# Fitting a nanobody to an Xre family regulator

How does a binder grip a surface rich in carboxylates? Charged side chains give up water reluctantly, so they need well-placed partners, while the nonpolar patches between them call for a close fit. The target here is a DNA-binding Xre family transcriptional regulator from Chitinophagaceae, possibly just one domain of it.

Target: MEEYPIELQHMGARIRAIRKHRGLKLLDLEDSTGIFDSEISRIERGLVKVEVQTVYRIAKALGVEIKDIFDYNGPLPTSEK

Starting nanobody: QVQLQESGGGLVQAGGSLRLSCAASGSTSGIKIMGWYRQAPGKQRELLASITSSDDEFYADSVKDRFTISRDNAKNTVYLQINSLKPEDTAVYYCNSRIRSSSGGRVEYWGQGTQVTVSS

In silico complex, binder last:
């Protein structure tokens, strides 16, 4: 139970869904963000606390706006923006 | 097959500045990320700053206001401007490059390091 808030799990799952929808590997995000692929994996699984600036870096690497990361029930973004 | 050579370290008084350089040679076209790390005696090596091939810059919180990473137009040399130096900044500073191998994995190359010593 000492794991992380459900919101981190929702955000991480959304990041992963967007990444997979765009056909990107974890190493592709590492190349764009500088964040190691193992840490991106932990973020996607909701296993670490994430600063807002890190979420911005990931959103930029995915080609989406930060609001798209938090739109858990919305359609997956289909274009680079 | 990338060689990294750091330079610009030395002895400086507290409050001073240094500009570290890292020249990359060899098969540099595949470099995705260049970064600066440091390691003080008895401590783990820590990431300070990195720059991507698209010139996106990232900084550790501990140095965000004092250190600036940049890259030469030729993109074979990266710099770390280190300002307002404190005795706690004394360490060996290492350059690192991250490259995607032909098998799709990450390969890292490290320089030999350059010593920065900050006197009080």

Every structure and every change in binding is predicted rather than measured. Numbering runs sequentially along each chain, without an antibody scheme. Each variant is compared with its parent, the best design so far.

## Variant 1

Problem: Is I33L predicted to make the association less stable?

Solution: Yes, much less. The binder's Ile33, in CDR1, rests against target Glu30, Asp31 and Gly34, whereas the leucine variant has no reliable placement. Moving the branch outward probably spoils a close fit. The parent stays.

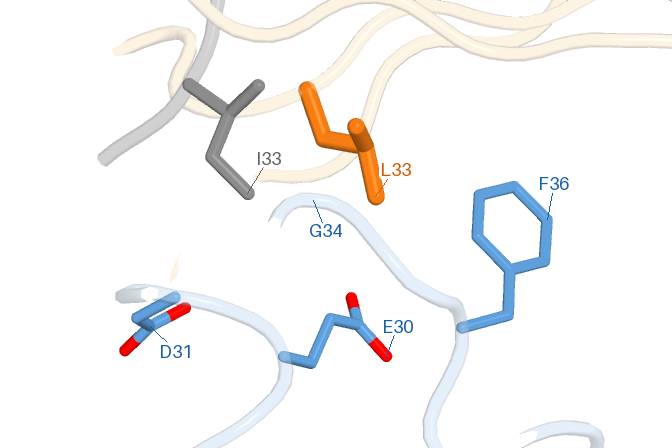
I33L near target Glu30, Asp31, Gly34 and Phe36, with old side chain gray, new orange and target blue. In every panel, a dashed line is a polar contact in that particular model; the description keeps to bonds found in a majority of the models.

## Variant 2

Problem: For predicted binding, is Y59S with R98K an upgrade or a downgrade?

Solution: A large downgrade, with no dependable pose. Binder Tyr59 makes no steady contact, but Arg98, in CDR3, salt-bridges target Glu30, hydrogen-bonds to Gly34's backbone and leans on Phe36. Lysine may be unable to do all three, though neither swap is isolated.

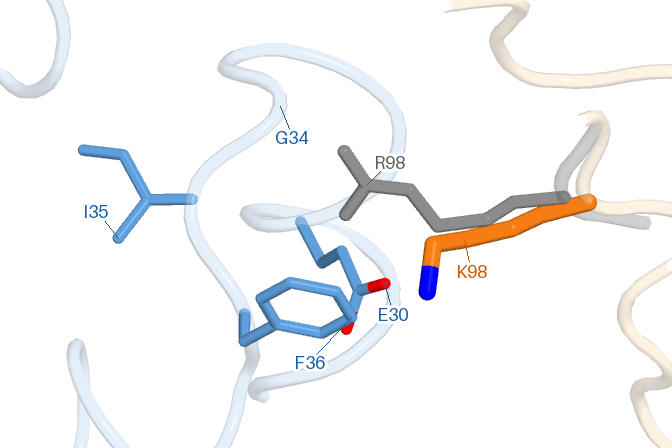
R98K overlaid on the parent's pose, near target Glu30, Gly34 and Phe36.

## Variant 3

Problem: In the model, does K32I with S101L tighten or loosen the complex?

Solution: It loosens it greatly, leaving the docking uncertain. Binder Lys32, in CDR1, lies against target Asp31; Ser101 has no steady partner. Losing a positive charge beside a carboxylate could hurt, but either swap may be responsible.

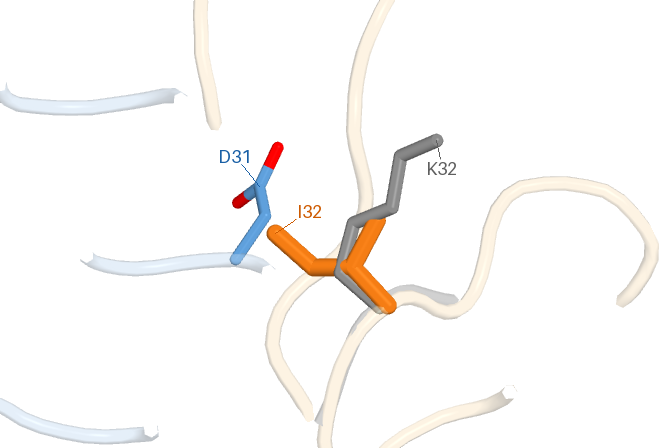
K32I overlaid on the parent's pose, beside target Asp31.

## Variant 4

Problem: What is the predicted effect of G104L on binding?

Solution: Neutral. Gly104, in CDR3, only grazes target Leu27, and leucine finds no lasting contact. Binder Arg100 loses its packing against target Asp31 at little apparent cost. The parent stays.

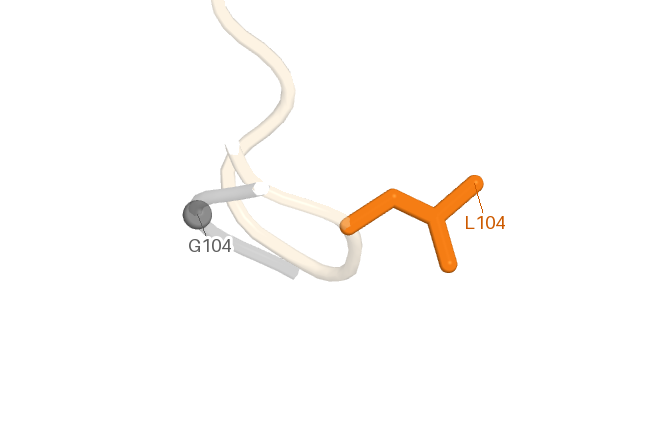
G104L with the old binder overlaid on the new pose, and no target residue close enough to draw.

## Variant 5

Problem: Does K32R with T52H gain or lose predicted affinity?

Solution: It loses affinity, and its pose is unresolved. In the parent, Lys32 meets target Asp31, while Thr52, in CDR2, skims target Asp31, Ser32 and Gly34. The charge at binder position 32 survives, so the bulk of either replacement may be the trouble.

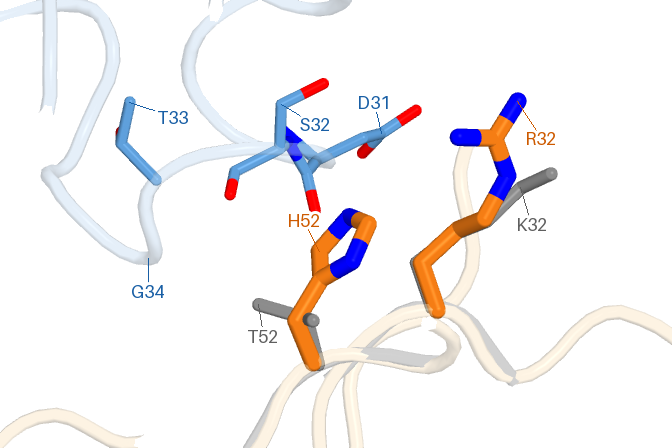
T52H and K32R overlaid on the parent's pose, near target Asp31, Ser32, Thr33 and Gly34.

## Variant 6

Problem: Is I33M bad news for predicted binding?

Solution: Yes, very bad. Isoleucine's fit against target Glu30, Asp31 and Gly34 gives way to an uncertain pose. Methionine, like leucine, is hydrophobic but unbranched at the beta carbon, suggesting that shape matters here.

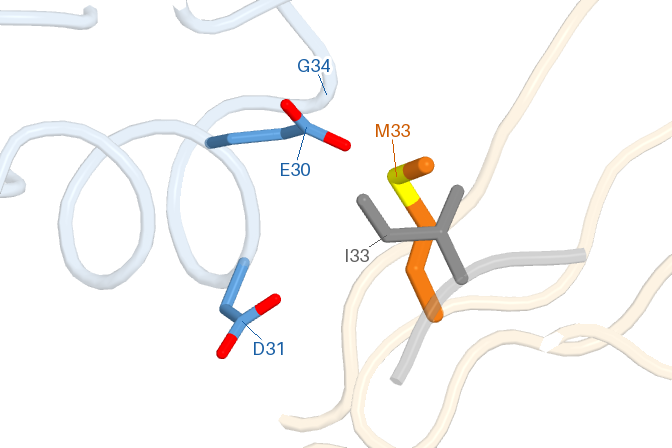
I33M beside target Glu30, Asp31 and Gly34.

## Variant 7

Problem: Does T28I with K32I destabilize the modelled association?

Solution: Yes, severely, and no convincing pose emerges. Binder Thr28 has no steady contact to lose, whereas Lys32 meets target Asp31. A second large loss involving K32I casts suspicion on that swap without isolating it.

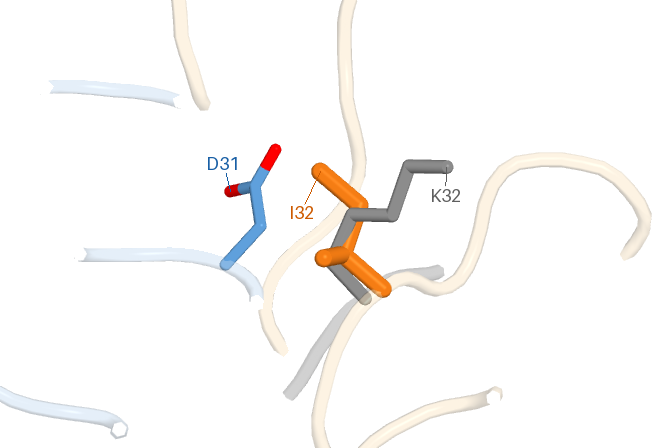
K32I beside target Asp31.

## Variant 8

Problem: Is R98I an upgrade or a downgrade in predicted binding?

Solution: A steep downgrade, with no trustworthy placement. Isoleucine can supply neither arginine's salt bridge to target Glu30 nor its hydrogen bond to Gly34. This lone swap supports the importance of binder Arg98.

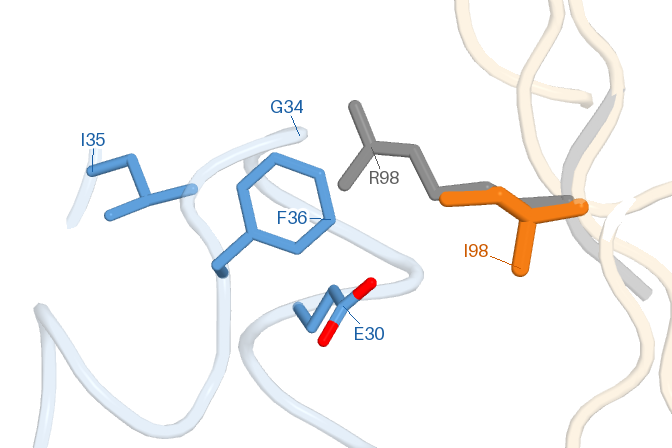
R98I overlaid on the parent's pose, near target Glu30, Gly34 and Phe36.

## Variant 9

Problem: Does F58I tighten or loosen the computed complex?

Solution: It tightens it. Phe58, in CDR2, lies against target Arg57, while isoleucine settles on Gly34. Glycine leaves its backbone exposed, which plausibly suits a compact hydrophobic partner. Although binder Arg106 stops packing against target Glu30, this variant becomes the parent.

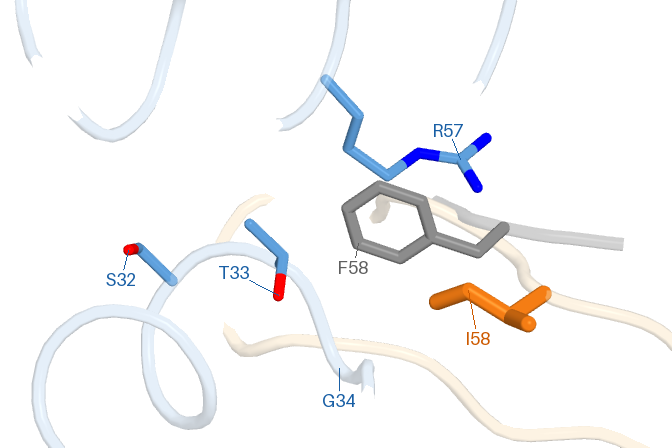
F58I near target Ser32, Thr33, Gly34 and Arg57.

## Variant 10

Problem: What, is the effect of I58Y on modelled binding?

Solution: Negative. Tyrosine contacts target Ile35 in place of Gly34. Both aromatic residues trail isoleucine here, perhaps because their rings cannot nestle against that glycine. Binder Ile58 stays.

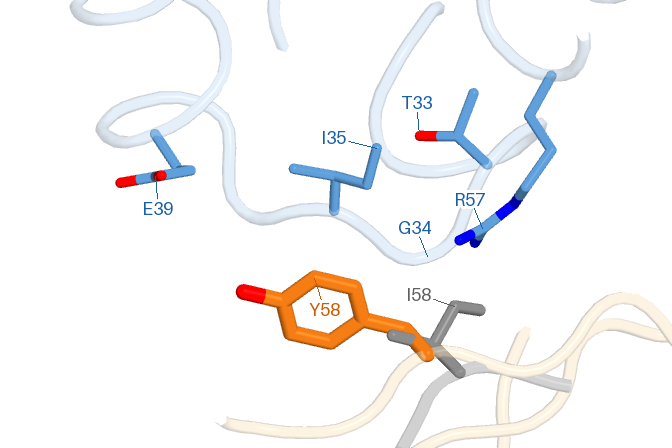
I58Y near target Gly34, Ile35 and Arg57.

## Variant 11

Problem: Is I33V expected to gain or lose affinity?

Solution: It gains affinity. Valine keeps isoleucine's contact with target Gly34 and drops the one with Glu30, while binder Ile58 now also reaches target Ile35. Unlike leucine and methionine, valine retains the beta branch, and being smaller may let the surfaces seat better. This is the new parent.

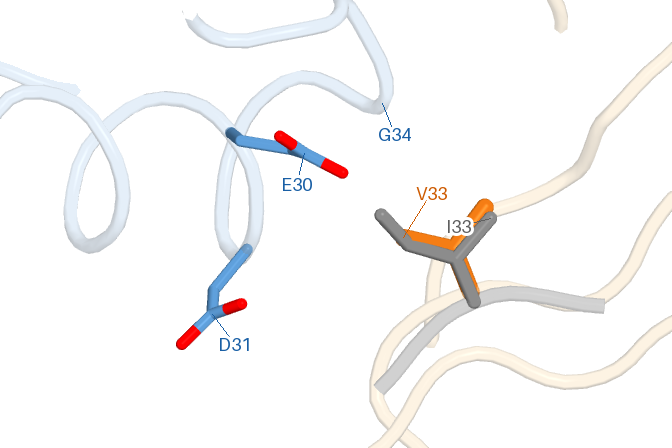
I33V beside target Glu30, Asp31 and Gly34.

## Variant 12

Problem: Is K32Q with I58F bad news for binding in the model?

Solution: Yes, decidedly, and the docking becomes unreliable. The swaps remove binder Lys32 from target Asp31, and binder Ile58 from target Gly34 and Ile35. Phenylalanine has already trailed isoleucine, so the lost charge cannot take all the blame.

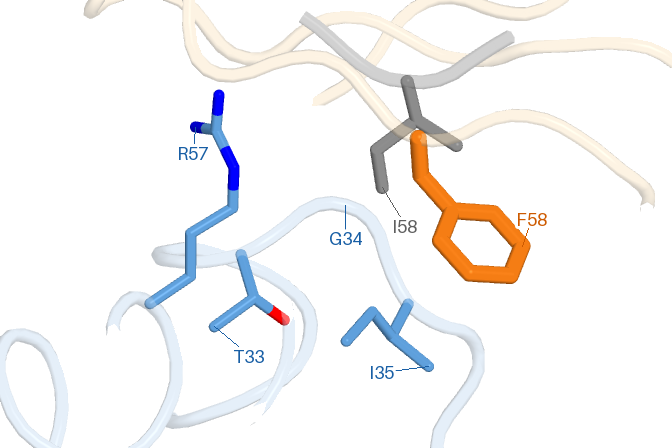
I58F near target Gly34, Ile35 and Arg57.

## Variant 13

Problem: Does S50K with G105I make the predicted association less stable?

Solution: Yes, far less. In CDR2, Lys50 packs and hydrogen-bonds against target Gly34, which serine only brushed; in CDR3, Ile105 loses glycine's faint touch on target Leu27. Binder Val33 shifts from target Gly34 to Asp31, and binder Thr52 gains contacts with target Ser32. Binder Ile58 leaves Gly34 too, and binder Glu57 loses its backbone hydrogen bond to target Arg57. Lysine may displace better partners, though the swaps are not tested separately.

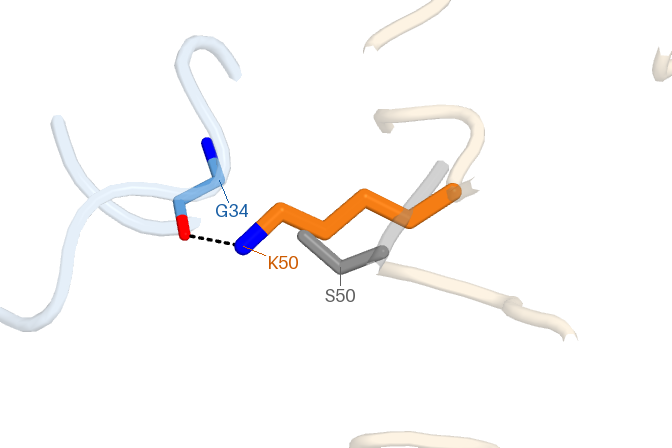
S50K beside target Gly34.

## Variant 14

Problem: For computed binding, is G105N an upgrade or a downgrade?

Solution: Neither; a sideways move. Asparagine, like glycine, hardly reaches target Leu27, so the position seems peripheral. The parent stays.

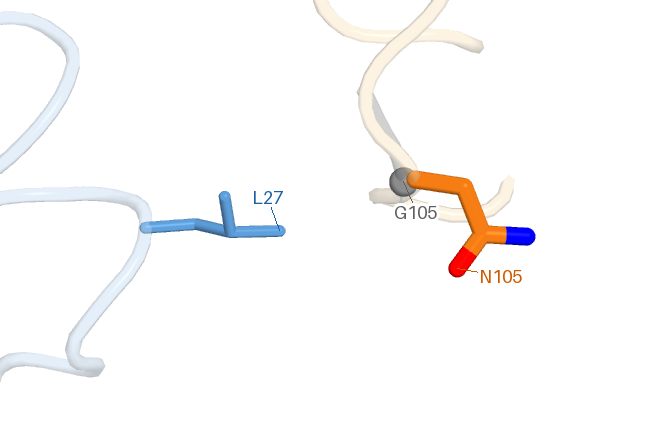
G105N near target Leu27.

## Variant 15

Problem: Does R100N tighten or loosen the modelled complex?

Solution: It loosens it sharply, leaving no credible pose. Arg100, in CDR3, lies along target Leu27 and Asp31 and salt-bridges Asp28 and Asp31. Short, neutral asparagine presumably lacks both the reach and the charge.

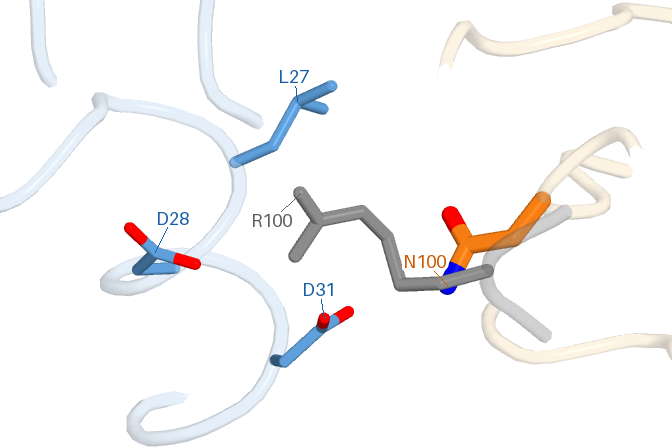
R100N near target Leu27, Asp28 and Asp31.

## Variant 16

Problem: How does V33D with T52K affect predicted binding?

Solution: Negatively, by a wide margin and with no settled pose. In the parent, Val33 covers target Gly34 and Thr52 meets target Thr33. Aspartate could repel the target's nearby acids and lysine could crowd the site, but their effects cannot be separated.

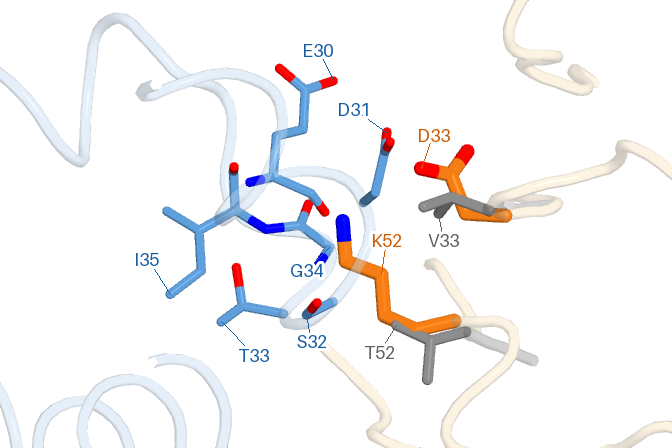
T52K and V33D overlaid on the parent's pose, near target Glu30, Asp31, Thr33 and Gly34.

## Variant 17

Problem: Does K32R with T52G gain or lose computed affinity?

Solution: It loses affinity. Arginine keeps lysine's contact with target Asp31, but glycine gives up threonine's packing on target Thr33. Binder Val33 and Ser53 gain contacts with target Asp31, and binder Ser50 hydrogen-bonds to target Gly34, yet binder Ile58 slips off that glycine. The lost packing may outweigh the additions, though neither swap is isolated.

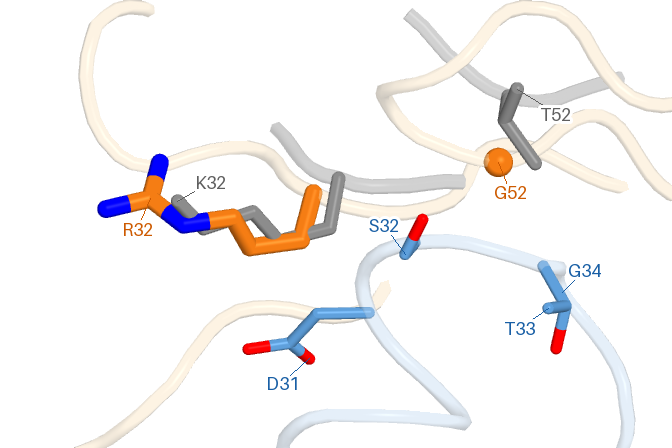
T52G and K32R near target Asp31, Ser32, Thr33 and Gly34.

## Variant 18

Problem: Is E57P bad news for predicted binding?

Solution: No, neither good nor bad. This CDR2 residue hydrogen-bonds to target Arg57 through its backbone, and proline preserves that bond. Binder Lys64 loses a salt bridge to target Glu51 with little apparent consequence. The parent stays.

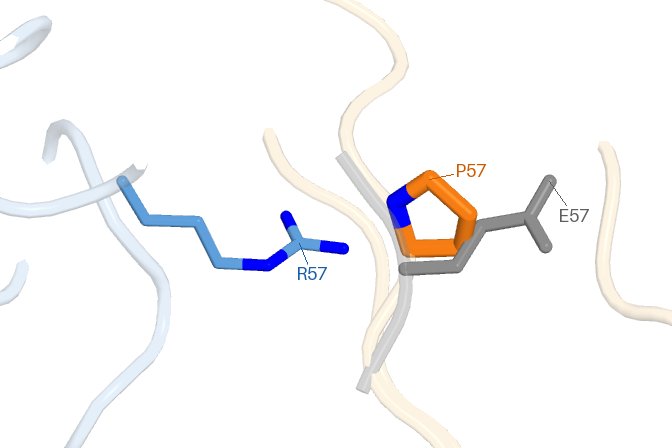
E57P beside target Arg57.

## Variant 19

Problem: Does S54G with I99V make the modelled association less stable?

Solution: No, it becomes more stable. Neither position, in CDR2 and CDR3 respectively, contacts the target steadily before or after, so contacts do not explain the gain. Both swaps are kept.

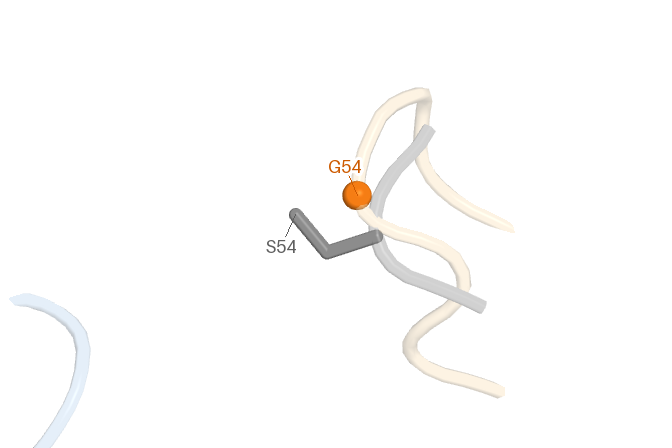
S54G, with no target residue close enough to draw.

## What this target wants

The best design carries I33V, S54G, F58I and I99V. It is predicted to bind far better than the starting nanobody, with moderate confidence in its interface.

Final nanobody: QVQLQESGGGLVQAGGSLRLSCAASGSTSGIKVMGWYRQAPGKQRELLASITSGDDEIYADSVKDRFTISRDNAKNTVYLQINSLKPEDTAVYYCNSRVRSSSGGRVEYWGQGTQVTVSS

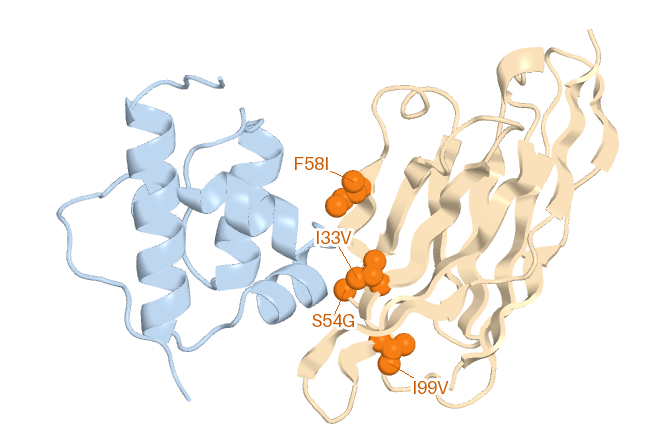
The final complex, with target pale blue, binder pale orange and changed side chains as orange spheres.

The predictions favor long, positive side chains facing the target's acids. Binder Arg98 engages target Glu30, Gly34 and Phe36, and binder Arg100 spans target Leu27, Asp28 and Asp31. Binder Arg106, never varied, salt-bridges target Glu30 and Asp37. Lys32 also seems worth keeping, although it is only ever changed alongside another residue.

Around target Gly34 and Ile35, the models favor compact, beta-branched side chains: valine at binder position 33 and isoleucine at 58, with Thr52 against neighbouring target Thr33. Binder Asp56 adds an untested salt bridge to target Lys60, and binder position 57 contributes through its backbone.

The predictions argue against replacing Arg98 or Arg100, against leucine or methionine at binder position 33, and against aromatic rings at 58. They also discourage new contacts that come at the expense of the packing on target Gly34.